Mutational analysis of a minibinder designed against Selenoprotein F

The target was Selenoprotein F from Endopterygota.

Target sequence: MYRKYPKAILEVCTCKFGAYPQIQAFVKSDRPLKFPNLQIKYVRGLDPTVKLLDKTGAVKETLSITKWNTDTVQEFFETHLENEENTDDDEDYLKTNRV

Starting binder sequence: HRRARIIRQIRRLIRRVERLRRYAQNAQNHIENTGEYLEQAIEAGDDPDDIVFIAGRLELQKRKKRDYIRKIRETIRRIRELIAML

This is the structural model for those sequences.
């Protein structure tokens, strides 16, 4: 069982997308929109890096992801971020009461 | 049964509002970072394609923040409706 975190930051430089085309593909796609608790942070000069944060905003993990493919990045966030299941349940409750 | 179900639903919607407020704050933080990076990219004379990409992502994050705020408003309205049903 992997620990789940309430927030993640993916730090990238647009200047480095040519060197990391799999990371570029993730960032430029609609995939990040699936994760409301993921932020894409743009940092000049930085190689692609993932930070996992706790509820207080403290960084608990820092990972270099320069070698990851696009699907691995998405699967990592699906595995380690608190997911949208609660949001889907809440949407259902809202719609039931609007009829 | 019905009253208890309504109370549980209200509690879940309150947690949804708390979550949406955090998401809206996260979106605001991202807007500030992306805006600062955009200014840096323009000042540095970065590739115009990168500048256009960043500007587009800034607008996307602003839209996401507006969507979270709208969802918060809708959720609060439904909480009020459920309370009135008790």
């Amino acid at each position: 069982m992997y620990r789940k975190y309430p927030k993640a930051i993916l730090e990238v430089c647009t200047c480095k997308f040519g060197a990391y085309p799999q990371i570029q593909a993730f960032v430029k796609s609609d995939r990040p929109l699936k994760f409301p608790n993921l932020q894409i942070k743009y940092v000049r000069g930085l190689d692609p890096t993932v930070k996992l944060l706790d509820k207080t905003g403290a960084v608990k993990e820092t990972l270099s992801i320069t070698k990851w493919n696009t699907d691995t990045v998405q699967e990592f966030f699906e595995t380690h971020l608190e997911n949208e299941e609660n949001t889907d349940d809440d949407e259902d409750y809202l719609k039931t009461n609007r009829v | 049964h019905r009253r208890a179900r309504i109370i549980r639903q209200i509690r879940r919607l309150i947690r949804r509002v708390e979550r949406l407020r955090r998401y809206a704050q996260n979106a605001q933080n991202h807007i500030e970072n992306t805006g600062e990076y955009l200014e840096q990219a323009i000042e540095a004379g970065d590739d115009p394609d990168d500048i256009v990409f960043i500007a587009g992502r800034l607008e996307l994050q602003k839209r996401k923040k507006r969507d979270y705020i709208r969802k918060i408003r809708e959720t609060i309205r439904r909480i009020r409706e459920l309370i009135a049903m008790l």

All structures and outcomes described here were computed, and none was measured.

The first variant combined the binder mutations Leu13Val, in helix 1, and Phe53His, in helix 2. Leu13 had rested on target Leu94, and Phe53 on target Thr14, Lys28 and Tyr42. In short, the prediction was no change in binding, and the starting design remained the parent, the best design so far. The pose shifted, with Val13 meeting target Tyr93 and His53 lying against target Val27, Lys28 and Tyr42. Histidine, which also hydrogen-bonded to that Tyr42, probably served as a substitute ring.

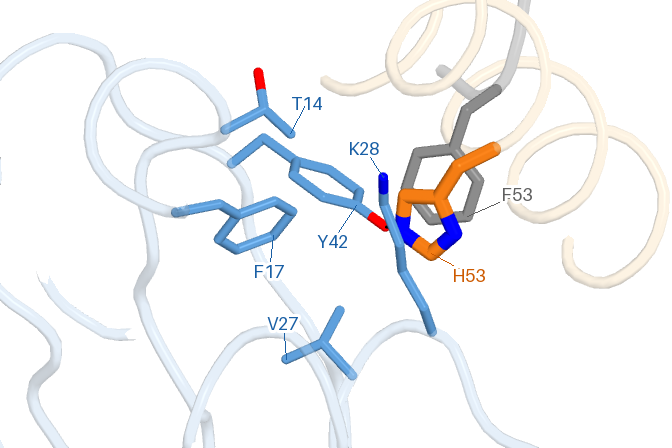
Phe53His is shown with the old side chain in gray, the new one in orange, and target Thr14, Val27, Lys28 and Tyr42 in blue. Here and below, any dashes link polar atoms that lie close in one sampled model; only those that persist from model to model count as bonds in the text.

Tyr37Met was paired with Arg78Glu. Tyr37, in helix 1, had hydrogen-bonded to target Thr14 and contacted target Tyr42, Val43 and Arg44, while Arg78, in helix 2, had bonded to the backbone of target Leu94. The predicted effect on affinity was severely detrimental. The binder could not be placed reliably, so loss of the tyrosine's ring and hydroxyl was only a plausible cause.

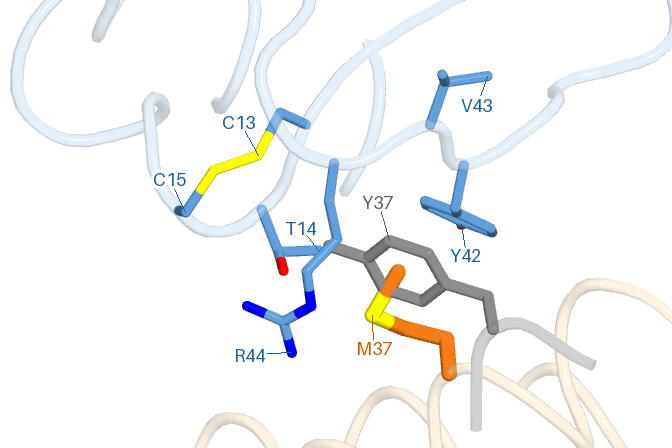
Tyr37Met is shown with target Thr14, Tyr42, Val43 and Arg44.

The Asn33Gln/Arg57Pro variant was built from the same parent, in which Asn33 grazed target Lys41 and Arg57 hydrogen-bonded to the backbone of target Val27 and Lys28. It was predicted to be much the weaker binder. Gln33 gained a bond to the backbone of target Tyr42, but Pro57 made little contact, and binder Tyr37 and Gln40 lost packing. Proline lacks a backbone amide hydrogen and may have distorted helix 2.

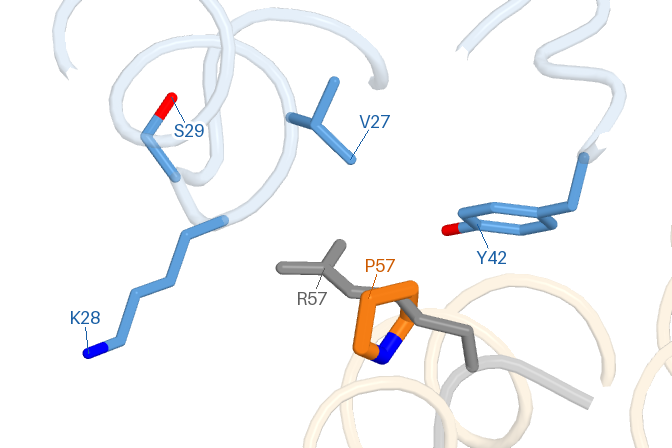
Arg57Pro is shown with target Val27, Lys28, Ser29 and Tyr42.

Glu81Tyr and Leu82Ile altered two residues near the end of helix 2 that had no persistent target contact. The model suggested that affinity stayed where it was, and the parent was retained. Neither new side chain engaged the target, presumably because both lay outside the interface.

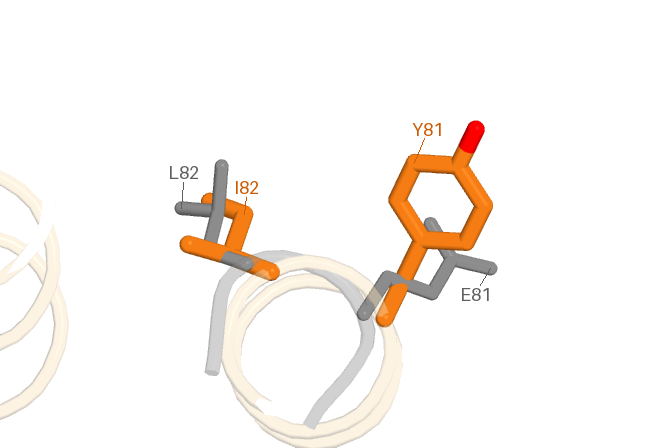
Glu81Tyr and Leu82Ile are shown with the old binder laid onto the new pose and no target residue close enough to draw.

His30Gln changed a helix 1 residue that had touched target Gln39, Ile40 and Tyr42 and bonded to the Ile40 backbone. In the model, this variant looked like a better binder than the parent, and it became the new parent. Gln30 kept only the contact with target Gln39, and binder Arg57 lost a hydrogen bond, so the contacts did not explain the gain.

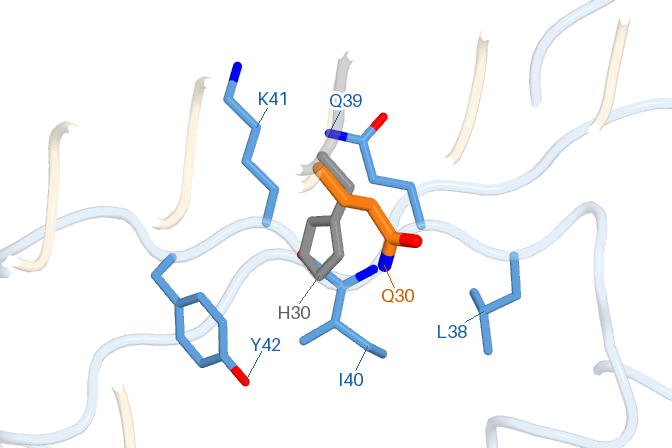
His30Gln is shown with target Gln39, Ile40 and Tyr42.

Asn29Asp and Ala41Met were both made in helix 1, where Asn29 had brushed target Lys7 and Gln39, and Ala41 target Arg44. In brief, better binding was predicted, and both were carried forward. Asp29 still touched the same residues lightly, Met41 just reached target Thr14 and Arg44, and binder Tyr23 gained a hydrogen bond to target Glu84. Either a negative charge near the lysine or the larger nonpolar side chain could have helped.

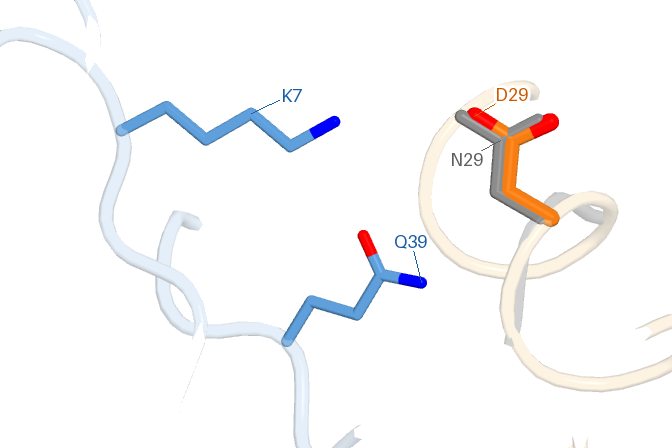
Asn29Asp is shown with target Lys7 and Gln39.

Arg57Gln replaced the helix 2 arginine that bonded to the backbone of target Val27 and Lys28. No effect on affinity was expected from the calculation, and the mutation was not kept. Gln57 lost those bonds and only skimmed target Tyr42. They therefore seemed dispensable, which favored helix distortion as an explanation for the proline variant.

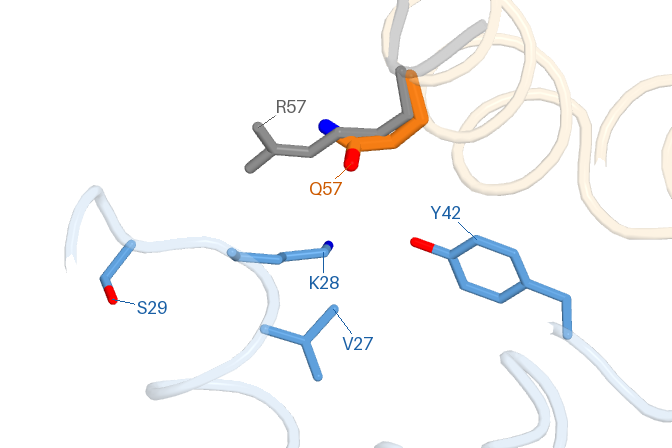
Arg57Gln is shown with target Val27, Lys28, Ser29 and Tyr42.

Arg19Tyr and Phe53Ile were introduced together. Arg19, in helix 1, had lain against target Glu84 and formed a salt bridge with target Asp90, while Phe53 had covered target Thr14, Lys28 and Tyr42. This variant was computed to be by far the weaker binder. Tyr19 kept the packing without the salt bridge, and Ile53 scarcely reached target Lys28. Losing the charge, the flat ring at position 53, or both may have been responsible.

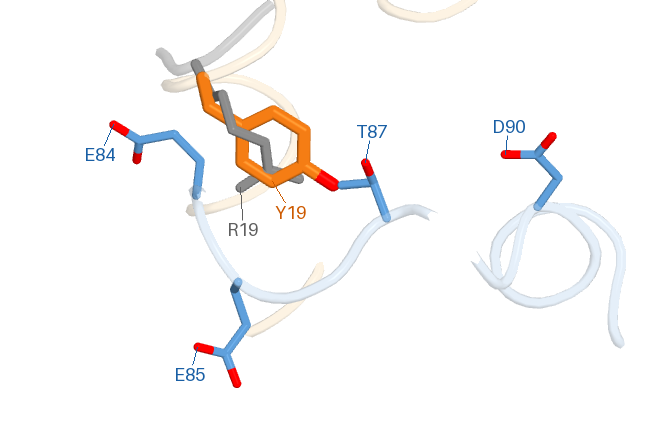
Arg19Tyr is shown with target Glu84, Glu85, Thr87 and Asp90.

Arg19Glu altered the same arginine and came with Ile54Ser, at a helix 2 position nestled against target Thr14 and Tyr42. The model suggested that the pair left affinity far lower than before. Glu19 put a negative charge beside target Glu84, and Ser54 kept only a marginal contact with target Thr14. Repulsion and lost nonpolar packing were both plausible causes.

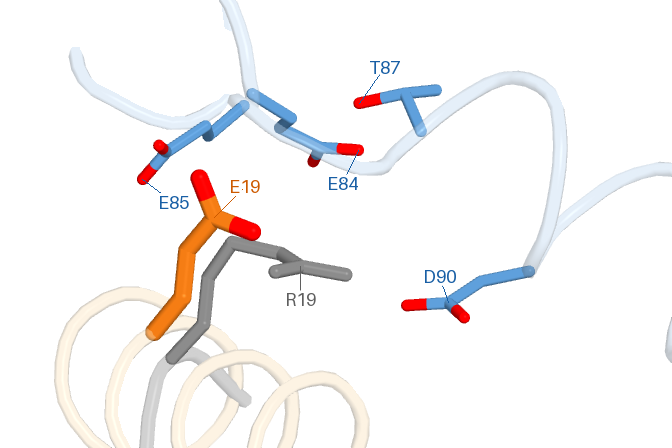
Arg19Glu is shown with target Glu84, Glu85, Thr87 and Asp90.

Asn26Trp was combined with Asp46Tyr. Asn26, in helix 1, had hydrogen-bonded to target Lys7, and Asp46, in the loop between the helices, had formed a salt bridge with target Arg44. The modelled variant looked like a much worse binder than the parent. Trp26 leaned on target Lys7 and Asn37, Tyr46 hardly met target Arg44, and packing on target Thr14 thinned. Bulky rings were apparently poor substitutes for one or both polar interactions.

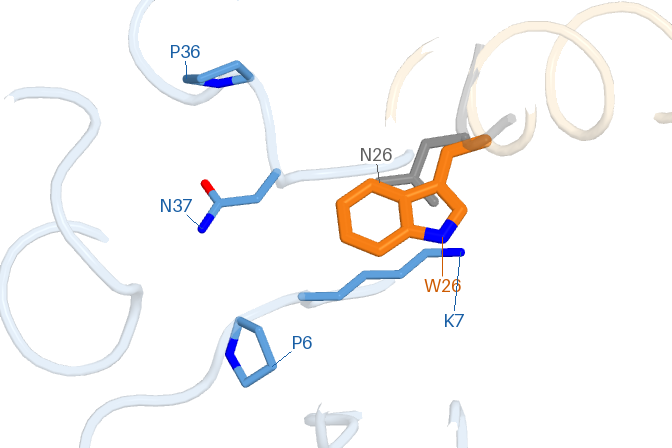
Asn26Trp is shown with target Pro6, Lys7, Pro36 and Asn37.

Arg12Asn and Ile54Glu replaced a helix 1 arginine bonded to target Tyr93 and the isoleucine lying on target Thr14 and Tyr42. In short, worse binding was predicted. Asn12 had no lasting contact, while Glu54 hydrogen-bonded to target Tyr42 but left target Thr14. Binder Thr34, Tyr37 and Gln40 also lost packing, suggesting that a carboxylate suited this patch poorly, although the loss at position 12 may have contributed.

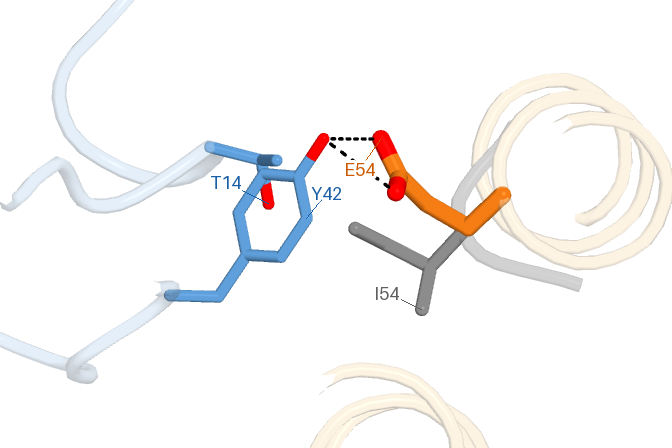
Ile54Glu is shown with target Thr14 and Tyr42.

Arg57Gln, at the contact with target Val27 and Lys28, was tried again with Glu74Arg, at a helix 2 position lacking a stable partner. The expected effect on affinity was negligible, and the parent stood. Gln57 and Arg74 only grazed target Tyr42 and Leu94, respectively, again suggesting that the arginine at position 57 was not essential.

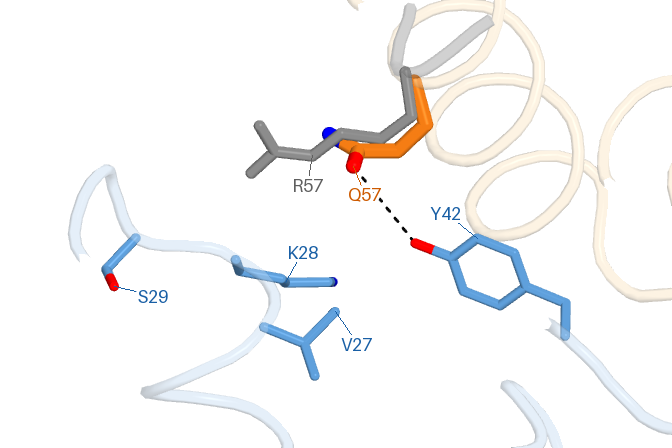
Arg57Gln is shown in this variant with target Val27, Lys28, Ser29 and Tyr42.

The Gln61Phe/Lys64Ile variant altered helix 2, where Gln61 had made no consistent contact and Lys64 had just reached target Leu33. It was predicted to be the stronger binder and became the parent. Phe61 settled against target Leu33, which Ile64 touched lightly. Elsewhere, binder Asn26 gained bonds to the backbone of target Pro36 and Leu38, and binder Asp29 formed a salt bridge with target Lys7. Covering the leucine with nonpolar side chains probably helped, though neither mutation was tested alone.

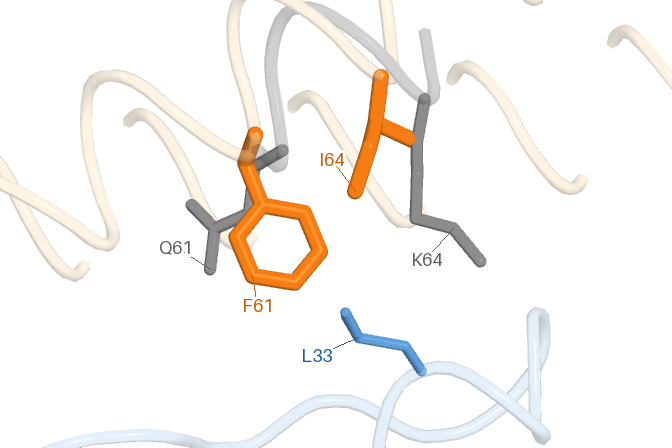
Gln61Phe and Lys64Ile are shown with target Leu33.

Tyr23Thr and Ile54Gln changed a helix 1 ring resting on target Pro36 and the isoleucine against target Thr14 and Tyr42. The model put affinity far lower than before. No reliable complex emerged, so new contacts could not be assessed. The result was consistent with a need for nonpolar packing at position 54, but removal of the ring may also have mattered.

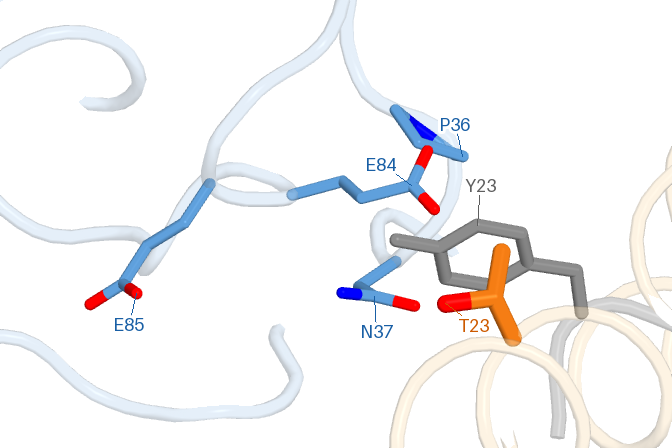
Tyr23Thr is shown with target Pro36, Asn37, Glu84 and Glu85.

Thr34Ser was paired with Gly56Glu. Thr34, in helix 1, had contacted target Tyr42, whereas Gly56, in helix 2, had no regular partner. In the prediction, the variant looked like neither a better nor a worse binder than the parent and was set aside. Ser34 only brushed target Tyr42 and Glu56 stayed unengaged, suggesting that the threonine methyl group added little.

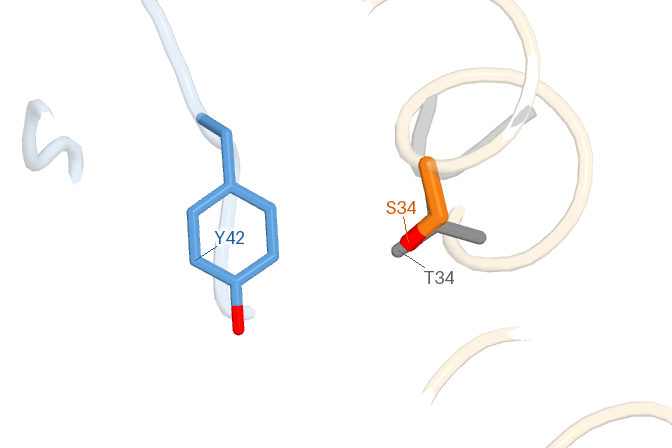
Thr34Ser is shown with target Tyr42.

Met41Ser and Lys71Glu replaced a methionine that now rested on target Thr14 and a helix 2 lysine without sustained contact. Put briefly, no change in binding was predicted, and neither was kept. Ser41 hydrogen-bonded to target Arg44, perhaps offsetting the lost packing, while Glu71 found no partner.

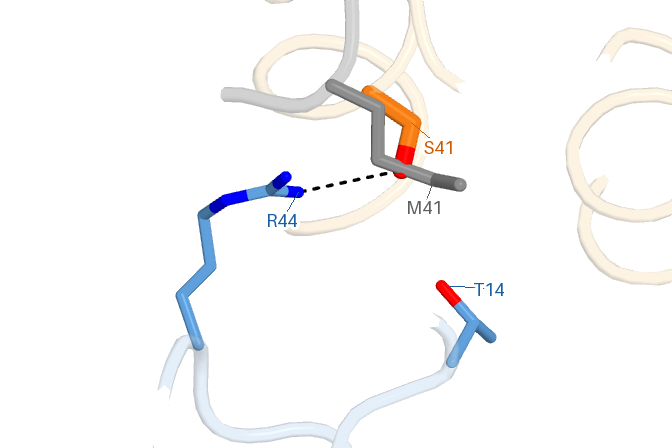
Met41Ser is shown with target Thr14 and Arg44.

Arg19Phe changed a residue that, in this parent, touched target Glu84 without bridging to target Asp90. The computed effect on affinity was essentially none, and the parent was retained. Phe19 preserved the contact, and binder Arg16 replaced binder Arg22 in a salt bridge with target Glu84. Neighboring arginines may have made a charge at position 19 unnecessary.

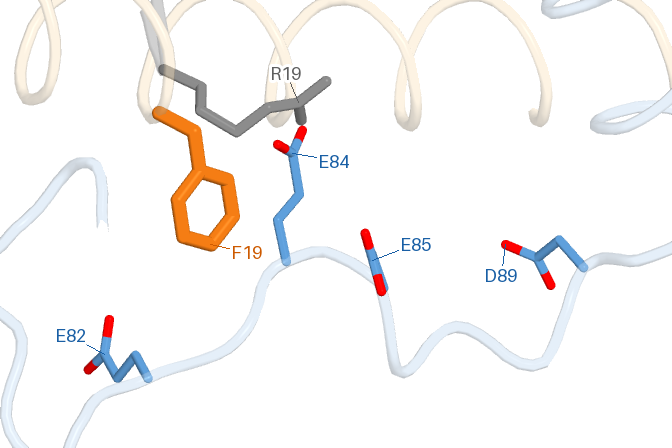
Arg19Phe is shown with target Glu82, Glu84, Glu85 and Asp89.

The Tyr23Phe/Tyr37Val variant altered the ring on target Pro36 and the ring spanning target Thr14, Tyr42, Val43 and Arg44. It was modelled as the weaker binder. Phe23 kept target Pro36 and added target Glu84, whereas Val37 reached only target Tyr42 and lost the hydrogen bonds to target Thr14. Position 37 was thus the likelier cause, in keeping with the variant containing Tyr37Met.

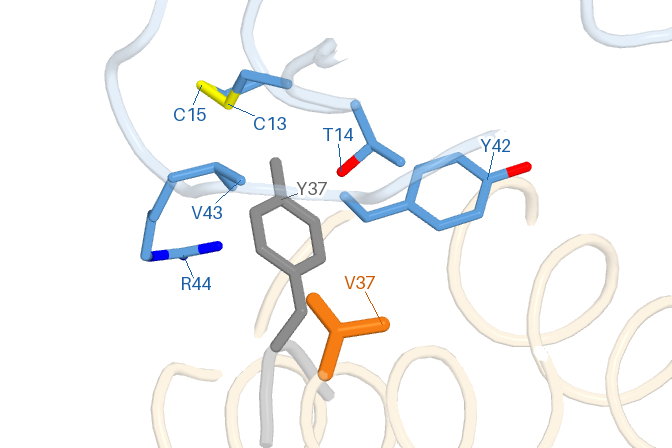
Tyr37Val is shown with target Thr14, Tyr42, Val43 and Arg44.

Gln30Glu was combined with Ile64Met. In this parent, Gln30 touched target Gln39 and bonded to the backbone of target Leu38 and Ile40, while Ile64 skimmed target Leu33. The model suggested that affinity was lower than before. Glu30 kept the bond to target Ile40 but not to target Leu38, Met64 remained peripheral, and binder Phe61 lost its contact with target Leu33. A carboxylate cannot donate hydrogen bonds as an amide does, which may explain the decline, although Met64 could also have disturbed Phe61.

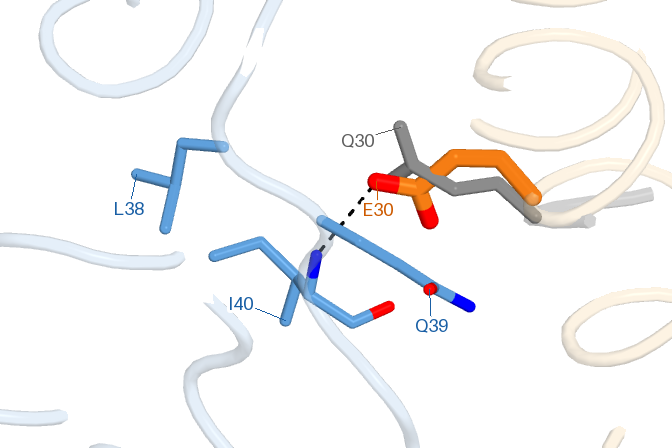
Gln30Glu is shown with target Leu38, Gln39 and Ile40.

The best design overall carried Asn29Asp, His30Gln, Ala41Met, Gln61Phe and Lys64Ile. It had a confidently modelled interface and was predicted to bind far better than the starting design.

Final binder sequence: HRRARIIRQIRRLIRRVERLRRYAQNAQDQIENTGEYLEQMIEAGDDPDDIVFIAGRLELFKRIKRDYIRKIRETIRRIRELIAML

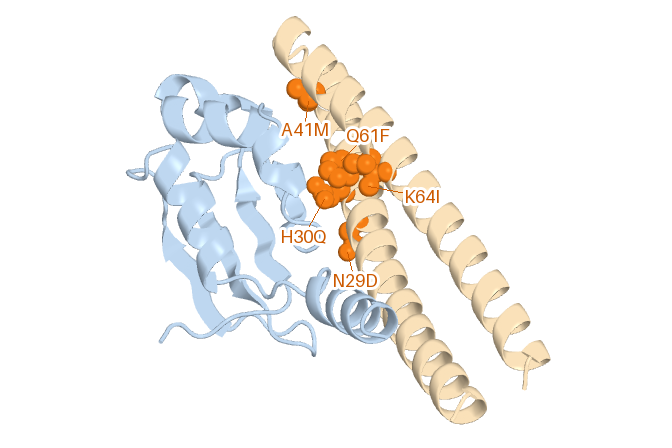
The final complex is shown with the target in pale blue, the binder in pale orange, and side chains that differ from the start as orange spheres.

Overall, the predictions favored a binder that covered target Thr14 and Tyr42 with a tyrosine at position 37 and a nonpolar isoleucine at 54, beside an aromatic ring at 53. They also favored amides at binder positions 26 and 30 to bond with the target backbone from Pro36 to Ile40, acids at 29 and 46 facing target Lys7 and Arg44, a ring at 23 on target Pro36, and nonpolar residues at 61 and 64 near target Leu33. Apart from Gln30, these preferences were inferred from paired mutations. Binder positions 19, 34, 41 and 57 each tolerated a substitution, and changes near the end of helix 2 offered no predicted gain. The changes to avoid, on the same evidence, were smaller nonaromatic residues at 37, polar residues at 54, proline within helix 2, bulky rings at 26 and 46 together, and negative charge at 19 or 30.